# A nanobody against the RQC P-site tRNA stabilizing factor

The nanobody covered a mixed surface on the RQC P-site tRNA stabilizing factor from the Terrabacteria group. Hydrophobic side chains from a helix and neighbouring strands formed a patch, bordered by charged residues and a glycine-rich turn. All structures and binding outcomes here were predicted computationally, not measured.

Target sequence, possibly one domain of the protein: MRVDKFLKVSRLIKRRTVANDAADAGRISVNGRVVKASYDVKIGDVIEIAFGGKTVQARVLSLDESPRKENAGEMYELL

Starting nanobody: QWQLVESGGGLVQAGGSLRLSCTASGFADPVDIFGWYRQTAGNEREWVAFIFDGGLAFYADSVKGRFTISRDNAKNTVYLQMNSLKPEDTAVYYCAADFLSSRNVADYWGQGTPVTVSS

A model of the two together, with the target as the first chain:
Amino acid sequence: MRVDKFLKVSRLIKRRTVANDAADAGRISVNGRVVKASYDVKIGDVIEIAFGGKTVQARVLSLDESPRKENAGEMYELL
Amino acid sequence: QWQLVESGGGLVQAGGSLRLSCTASGFADPVDIFGWYRQTAGNEREWVAFIFDGGLAFYADSVKGRFTISRDNAKNTVYLQMNSLKPEDTAVYYCAADFLSSRNVADYWGQGTPVTVSS
């Protein structure tokens, strides 16, 4: 699953175009490396979103491409 | 020209509540992340809370369980509900906006709204 899609379906980032633009701007890292929007996420990856001089870290728990809204937050754990 | 306009600050007794508001206008794009920061005299600004455009919210440990950040995207407005206020919450509170498409981590800041919590 592409990281921009993962961010959108997990509802970490509401809109996929914003997730794509964030990756292009260098705001998205996986396991300590900045990635393009097309990066294939795997279970256990640690995604970092940079903003405001801080980061949010999320470990990938599942790769469901069509999660229910109530289950989207179960796709990751915030660190 | 862009603006971030805070309101809702004031004087309140310990244990009381305040609701801060901040309205964004004049930006080319919707705000991706709103934040609240606070600053006491002689200290650096301290992060309080963030909220993403989808509603996912994050809090500093010192305010968890007492403060709630929320946003109304139709009004381009972010709120900070501050409950169970303590004298150590006394500060100038700043609204901040960030855009994830920017390569520069340049925050946009409001003028600040002072909050005083008396014992």
């Amino acid at each position: 699953m592409r990281v921009d899609k993962f961010l959108k379906v997990s509802r970490l980032i509401k809109r996929r175009t914003v997730a794509n633009d964030a990756a292009d701007a260098g705001r998205i890292s996986v396991n300590g490396r900045v990635v393009k929007a097309s990066y294939d996420v795997k279970i256990g990856d640690v995604i970092e979103i940079a903003f405001g001089g801080k980061t949010v870290q999320a470990r990938v728990l599942s790769l469901d491409e069509s999660p229910r809204k109530e289950n989207a937050g179960e796709m990751y754990e915030l660190l | 020209q862009w603006q971030l306009v805070e309101s809702g600050g004031g004087l309140v007794q310990a244990g009381g509540s305040l609701r801060l508001s901040c309205t964004a206008s004049g930006f080319a794009d919707p705000v991706d992340i709103f934040g609240w920061y606070r600053q006491t005299a002689g200290n650096e600004r301290e992060w309080v809370a963030f909220i993403f455009d989808g509603g996912l919210a994050f809090y500093a440990d010192s305010v968890k369980g007492r403060f709630t950040i929320s946003r109304d995207n139709a009004k381009n407005t972010v709120y900070l509900q501050m409950n169970s206020l303590k004298p150590e919450d006394t500060a100038v509170y700043y609204c901040a906006a960030d855009f994830l498409s920017s390569r520069n981590v340049a925050d946009y800041w409001g003028q600040g709204t002072p909050v005083t919590v008396s014992s």

Numbering is sequential along each chain and follows no antibody scheme. Each candidate was made from, and compared with, the best design so far, called the template.

## CDR3 and its neighbouring loops at the hydrophobic patch

The N104S candidate was predicted to perform on a par with the starting template. Asn104 in CDR3 hydrogen-bonded to target Arg27 through its backbone, and serine did likewise, which probably explained the tolerance. Binder Asp98 gained contact with target Phe51, but the template stayed unchanged.

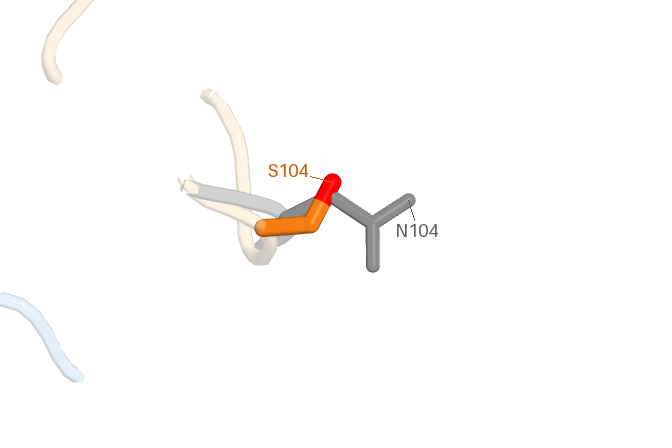
N104S, with the old side chain gray and the new orange; target residues, blue in other close-ups, are too distant to be drawn. The close-ups each come from a single predicted structure, whose polar contacts are dashed; some don't hold up in repeat predictions, and the text doesn't count them.

D53A and L100V were evaluated together, and predicted binding was weaker. Asp53 in CDR2 had touched target Lys14 and formed a salt bridge with Arg15, while Leu100 in CDR3 had rested against target Ile13, Val18 and Ala22. No reliable pose emerged. Either the lost charge or the shorter hydrophobic side chain could have been responsible.

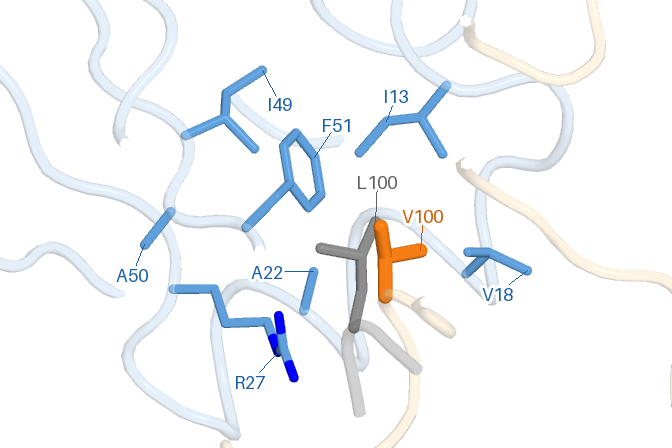
L100V among target Ile13, Val18, Ala22 and Phe51.

With L100D alone, the target was expected to find the nanobody a far looser partner. The candidate could not be placed confidently. Aspartate would put a carboxylate where leucine had met nonpolar side chains, and stripping water from an unpaired charge is costly.

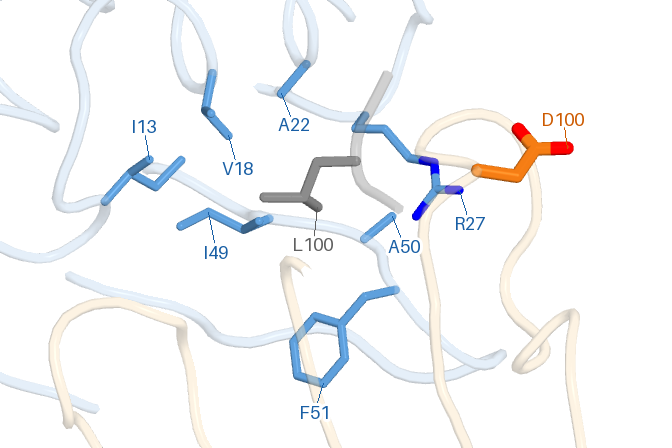
L100D laid onto the template's pose, near target Ile13, Val18 and Ala22.

The pair F99Q and S102V made little difference to predicted binding and was not kept. Both CDR3 positions hydrogen-bonded to target Arg27 through the backbone before and after, and binder Asp98 gained contact with target Phe51. Main-chain bonds can survive very different side chains, as they apparently did here.

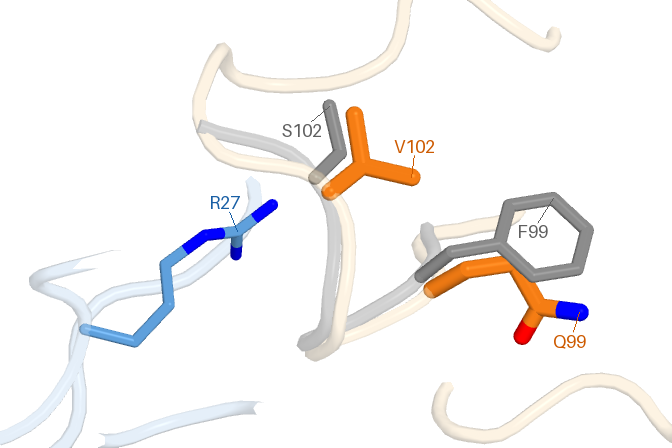
F99Q and S102V beside target Arg27.

The candidate carrying F52I and L100E was predicted to perform far worse than the template. Phe52 in CDR2 had lain against target Phe51 and Val56; the new contacts were uncertain. Glutamate at binder position 100 plausibly shared aspartate's difficulty, although losing the CDR2 ring may also have mattered.

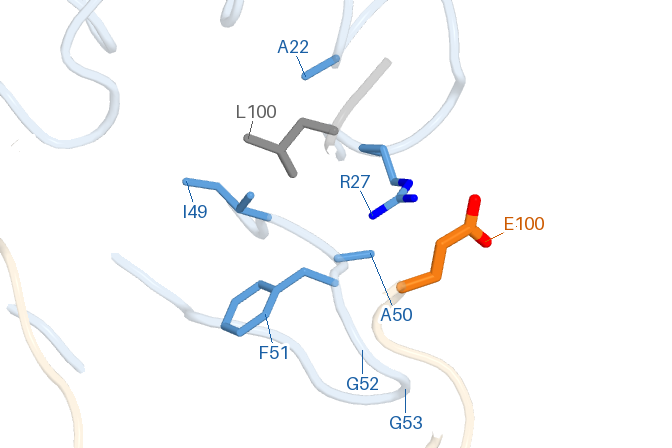
L100E laid onto the template's pose, near target Ala22, Arg27, Ile49 and Phe51.

On evaluation, I33E gave much weaker computed binding. Ile33 in CDR1 had packed against target Phe51, and no dependable arrangement was found with glutamate. A charged group was probably a poor replacement for hydrocarbon beside that ring.

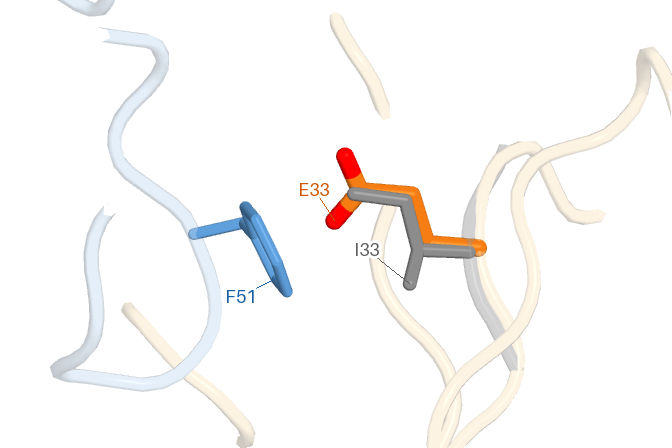
I33E laid onto the template's pose, beside target Phe51.

Engineering in L100I was predicted to give the target a looser partner. Isoleucine matches leucine in size and hydrophobicity but branches closer to the backbone. The pose was unresolved, yet the outcome suggested that shape also counted against target Ile13, Val18 and Ala22.

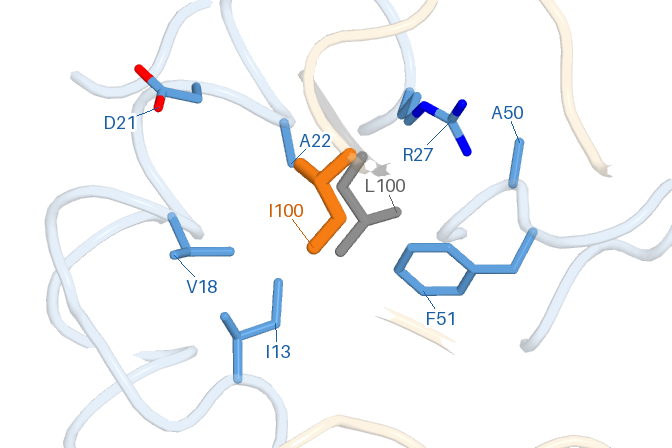
L100I among target Ile13, Val18, Ala22 and Phe51.

Binding was computed for S102L, which helped, and this candidate became the template. Leucine preserved the backbone hydrogen bond that serine had made from CDR3 to target Arg27. No new contact appeared, so the contacts did not explain the gain.

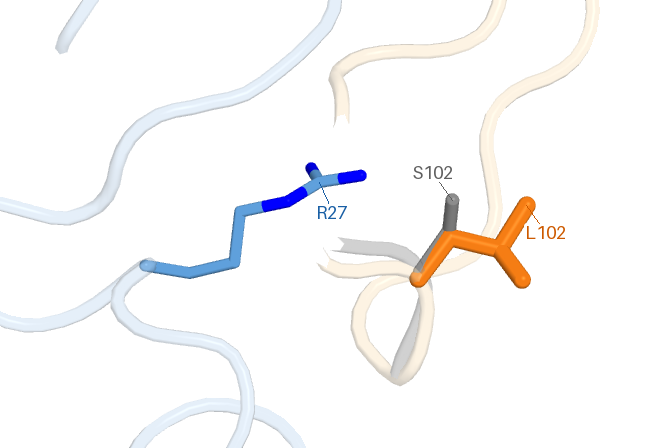
S102L beside target Arg27.

The L100W form was predicted to outperform the new template and was carried forward. In that template, Leu100 had reached only target Ile13 and Val18. Tryptophan kept these, extended to target Ala22, Arg27, Ile49 and Phe51, and added a backbone hydrogen bond to Arg27. Its broad indole ring seemed to bridge helix and strand. Elsewhere, binder Phe50 gained contact with target Gly52 and binder Phe58 with target Phe51, while binder Phe52 lost touch with target Val56.

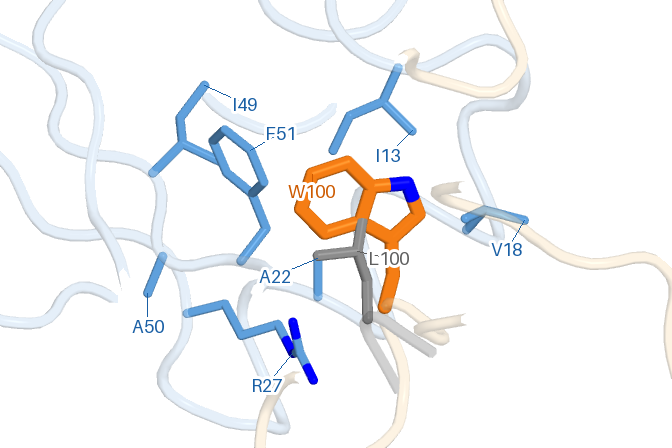
L100W among target Ile13, Val18, Ala22, Arg27, Ile49 and Phe51.

W100V was evaluated next, and modelled binding was far weaker. No trustworthy pose was obtained. Valine, small and branched near the backbone, presumably could not span the surface that the indole had covered.

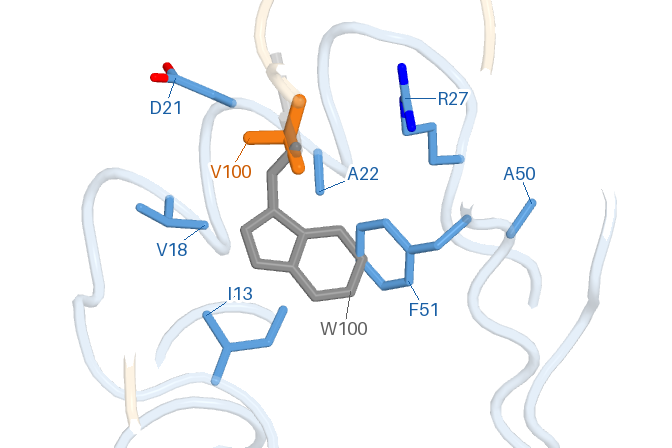
W100V among target Ile13, Val18, Ala22 and Phe51.

## Around the target's Phe51 and glycine turn

With F50E and F52W in CDR2, the target was expected to find a much looser partner. Binder Phe50 had contacted target Phe51, Gly52 and Lys54, whereas glutamate retained only Phe51. Binder Trp52 spread beyond target Phe51 to Leu12, Ile49 and Val56, and binder Ser101 gained contact with target Asp21. However, framework Tyr37 lost its hydrogen bond to the backbone of target Gly52, and binder Trp100 left target Phe51. Charge beside the ring, crowding, or both may have outweighed the added packing.

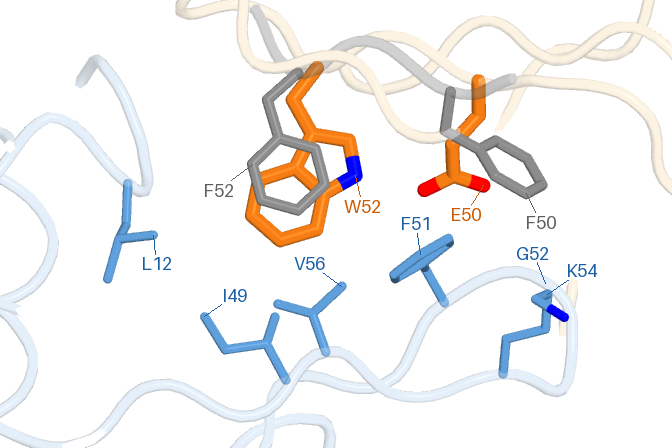
F50E and F52W near target Leu12, Ile49, Phe51, Lys54 and Val56.

The substitution D107L helped predicted binding and joined the template. Asp107 in CDR3 had made no steady contact, whereas leucine settled against target Gly52, which binder Val105 no longer touched. Glycine leaves its backbone accessible, and a nonpolar side chain may have covered it more favourably than a carboxylate could.

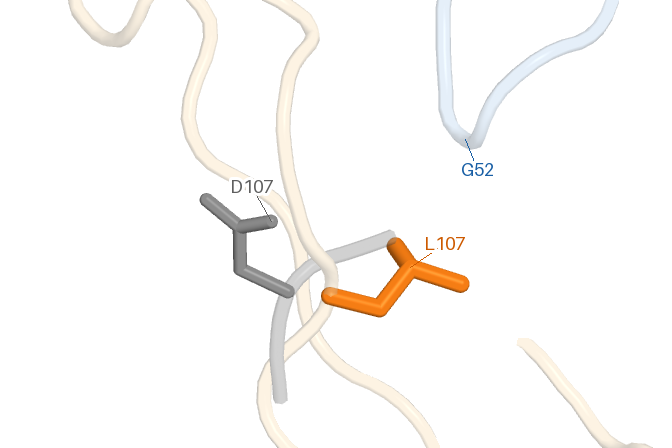
D107L beside target Gly52.

The form combining D32I and N104Y performed far worse than the template in the predictions. By then Asp32 in CDR1 only grazed target Val18, and Asn104 in CDR3 only grazed target Arg27. Such faint contacts did not explain the loss, and the candidate's uncertain placement left either substitution suspect.

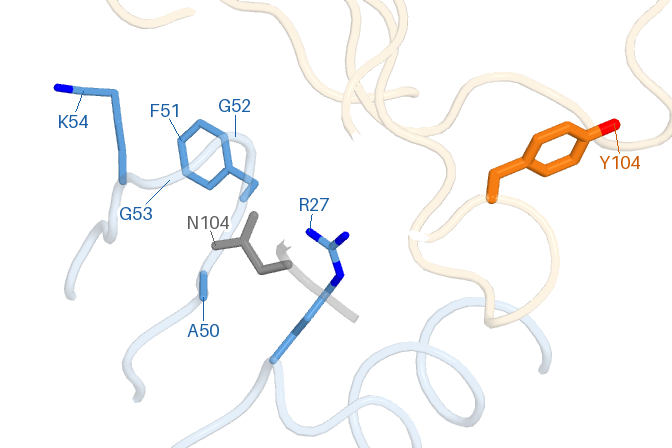
N104Y laid onto the template's pose, near target Arg27, Phe51, Gly52 and Gly53.

When I33F was evaluated, the nanobody was predicted to bind far more weakly. The new CDR1 ring still met target Phe51, as isoleucine had, but binder Trp100 lost its contact there. Phenylalanine may have been too bulky. Together with I33E, this suggested that the position needed both nonpolar character and modest size.

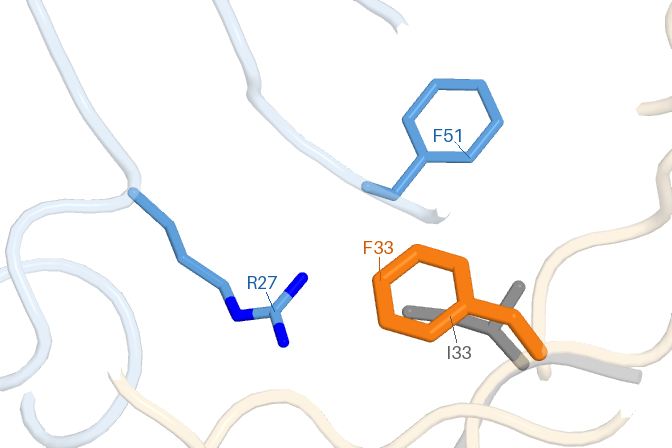
I33F beside target Arg27 and Phe51.

Introducing F52M and R103M was predicted to make a far looser partner. In CDR2, Met52 gave up phenylalanine's contact with target Phe51 and merely brushed Leu12. In CDR3, Met103 rested on target Ala25, which arginine had scarcely reached. Lost aromatic packing was a plausible cause, although neither substitution was tested alone.

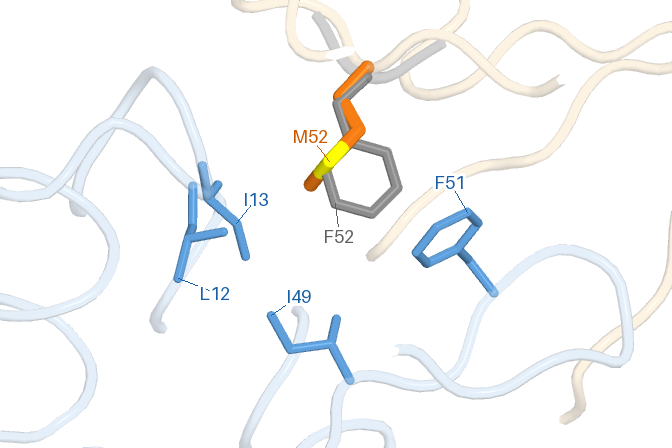
F52M near target Leu12, Ile13, Ile49 and Phe51.

Binding was modelled for F50T, which neither clearly helped nor hurt, so the template kept Phe50. Threonine held on to target Phe51 but not Gly52 or Lys54, suggesting that a large ring was dispensable here. Binder Trp100 again lost contact with target Phe51, so that loss alone was unlikely to explain the I33F outcome.

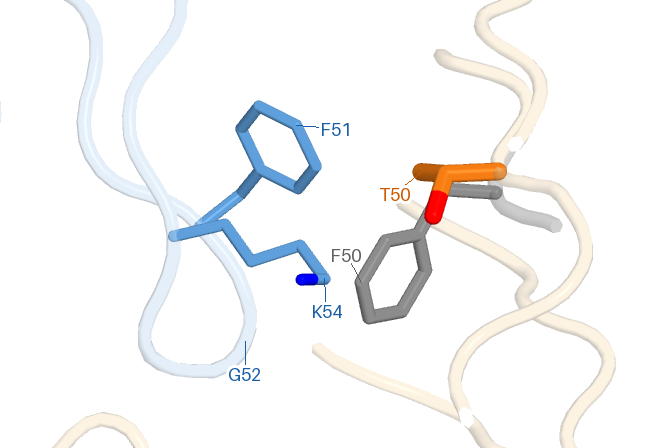
F50T beside target Phe51, Gly52 and Lys54.

## The helix edge and the strand face

The S101Y form was predicted to perform about as well as the template and was not adopted. Serine and tyrosine at this CDR3 position both only skimmed target Asp21 and Ala25. The larger side chain apparently found nothing further to engage.

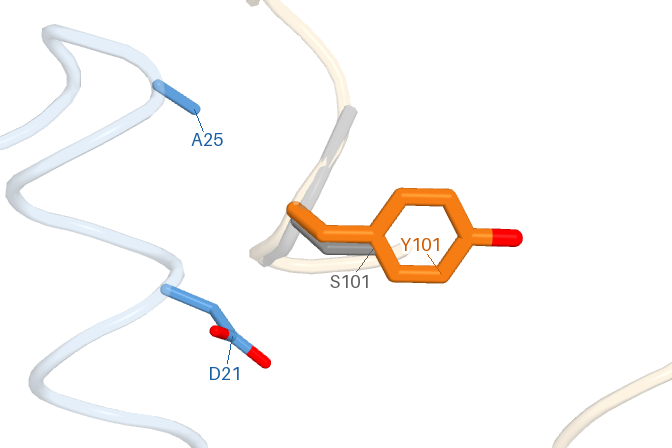
S101Y near target Asp21 and Ala25.

Evaluated together, F50A and D98Q gave weaker predicted binding. Like threonine, binder Ala50 retained only target Phe51, which binder Trp100 lost. In CDR3, Gln98 kept the hydrogen bond to the backbone of target Gly52 and touched Phe51, but replaced aspartate's salt bridge to target Arg27 with a hydrogen bond. Since F50T was tolerated, the missing charge pair was a reasonable suspect, though alanine could also have contributed.

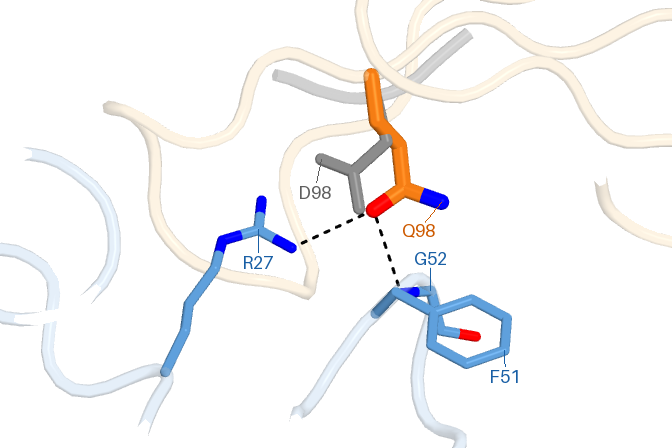
D98Q beside target Arg27, Phe51 and Gly52.

With F58I and F99W, the target was expected to find a tighter partner, and both were retained. In CDR2, Ile58 kept contact with target Val56 but gave up Phe51 and Leu78. In CDR3, Trp99 preserved the backbone bond to target Arg27. Binder Val105 gained a backbone-to-backbone hydrogen bond with target Gly53, while binder Trp100 stopped packing against target Arg27. A small resettling of CDR3 may have helped, but neither substitution could be credited separately.

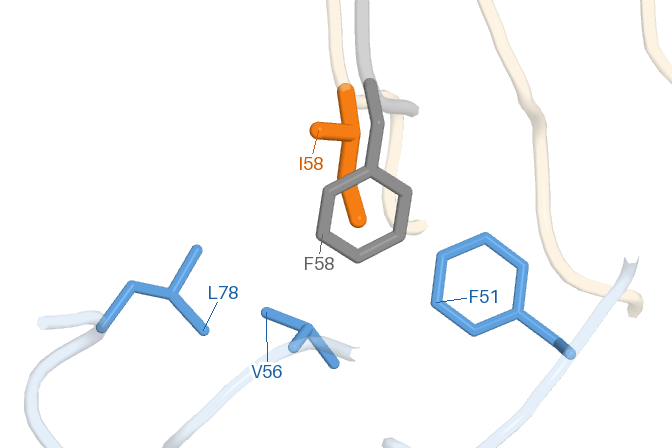
F58I beside target Phe51, Val56 and Leu78.

## The interface as a whole

The best design combined F58I, F99W, L100W, S102L and D107L. It was predicted to bind far better than the starting nanobody, and its interface was modelled with confidence.

Final sequence: QWQLVESGGGLVQAGGSLRLSCTASGFADPVDIFGWYRQTAGNEREWVAFIFDGGLAIYADSVKGRFTISRDNAKNTVYLQMNSLKPEDTAVYYCAADWWSLRNVALYWGQGTPVTVSS

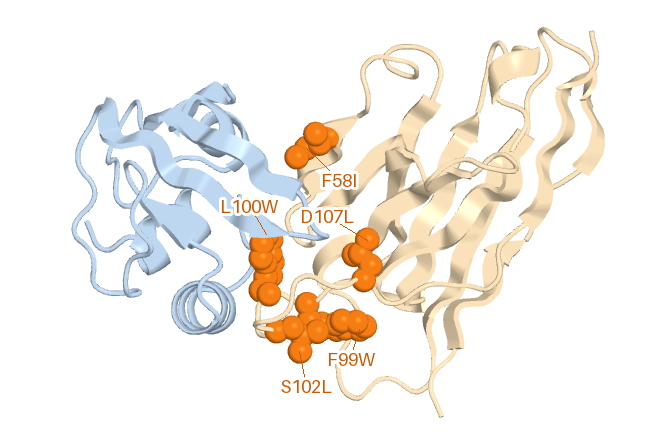
The final complex, with the target pale blue, the binder pale orange and side chains differing from the start as orange spheres.

The predictions favoured a large aromatic side chain at binder position 100, where tryptophan covered target Ile13, Val18, Ala22, Ile49 and Phe51. They also favoured keeping the binder's compact Ile33, and probably its aromatic Phe52, against target Phe51. Leucine was preferred at binder position 107, over the glycine turn, and at 102, for reasons the contacts left open. Binder Ile58 and Trp99 were supported only as a pair.

Around this core, the preferred design held target Arg27 with the binder's acidic Asp98 and the backbones of Trp99, Trp100 and Leu102. Binder Tyr37, Asp98 and Val105 hydrogen-bonded to the target's glycine turn. There was some latitude, since F50T, S101Y and N104S were each tolerated.

The predictions argued against acidic residues at binder positions 33 and 100, phenylalanine at 33, and valine or isoleucine at 100. Replacing binder Phe52 or Asp98, or combining D32I with N104Y, also looked unfavourable, although that evidence came only from paired substitutions.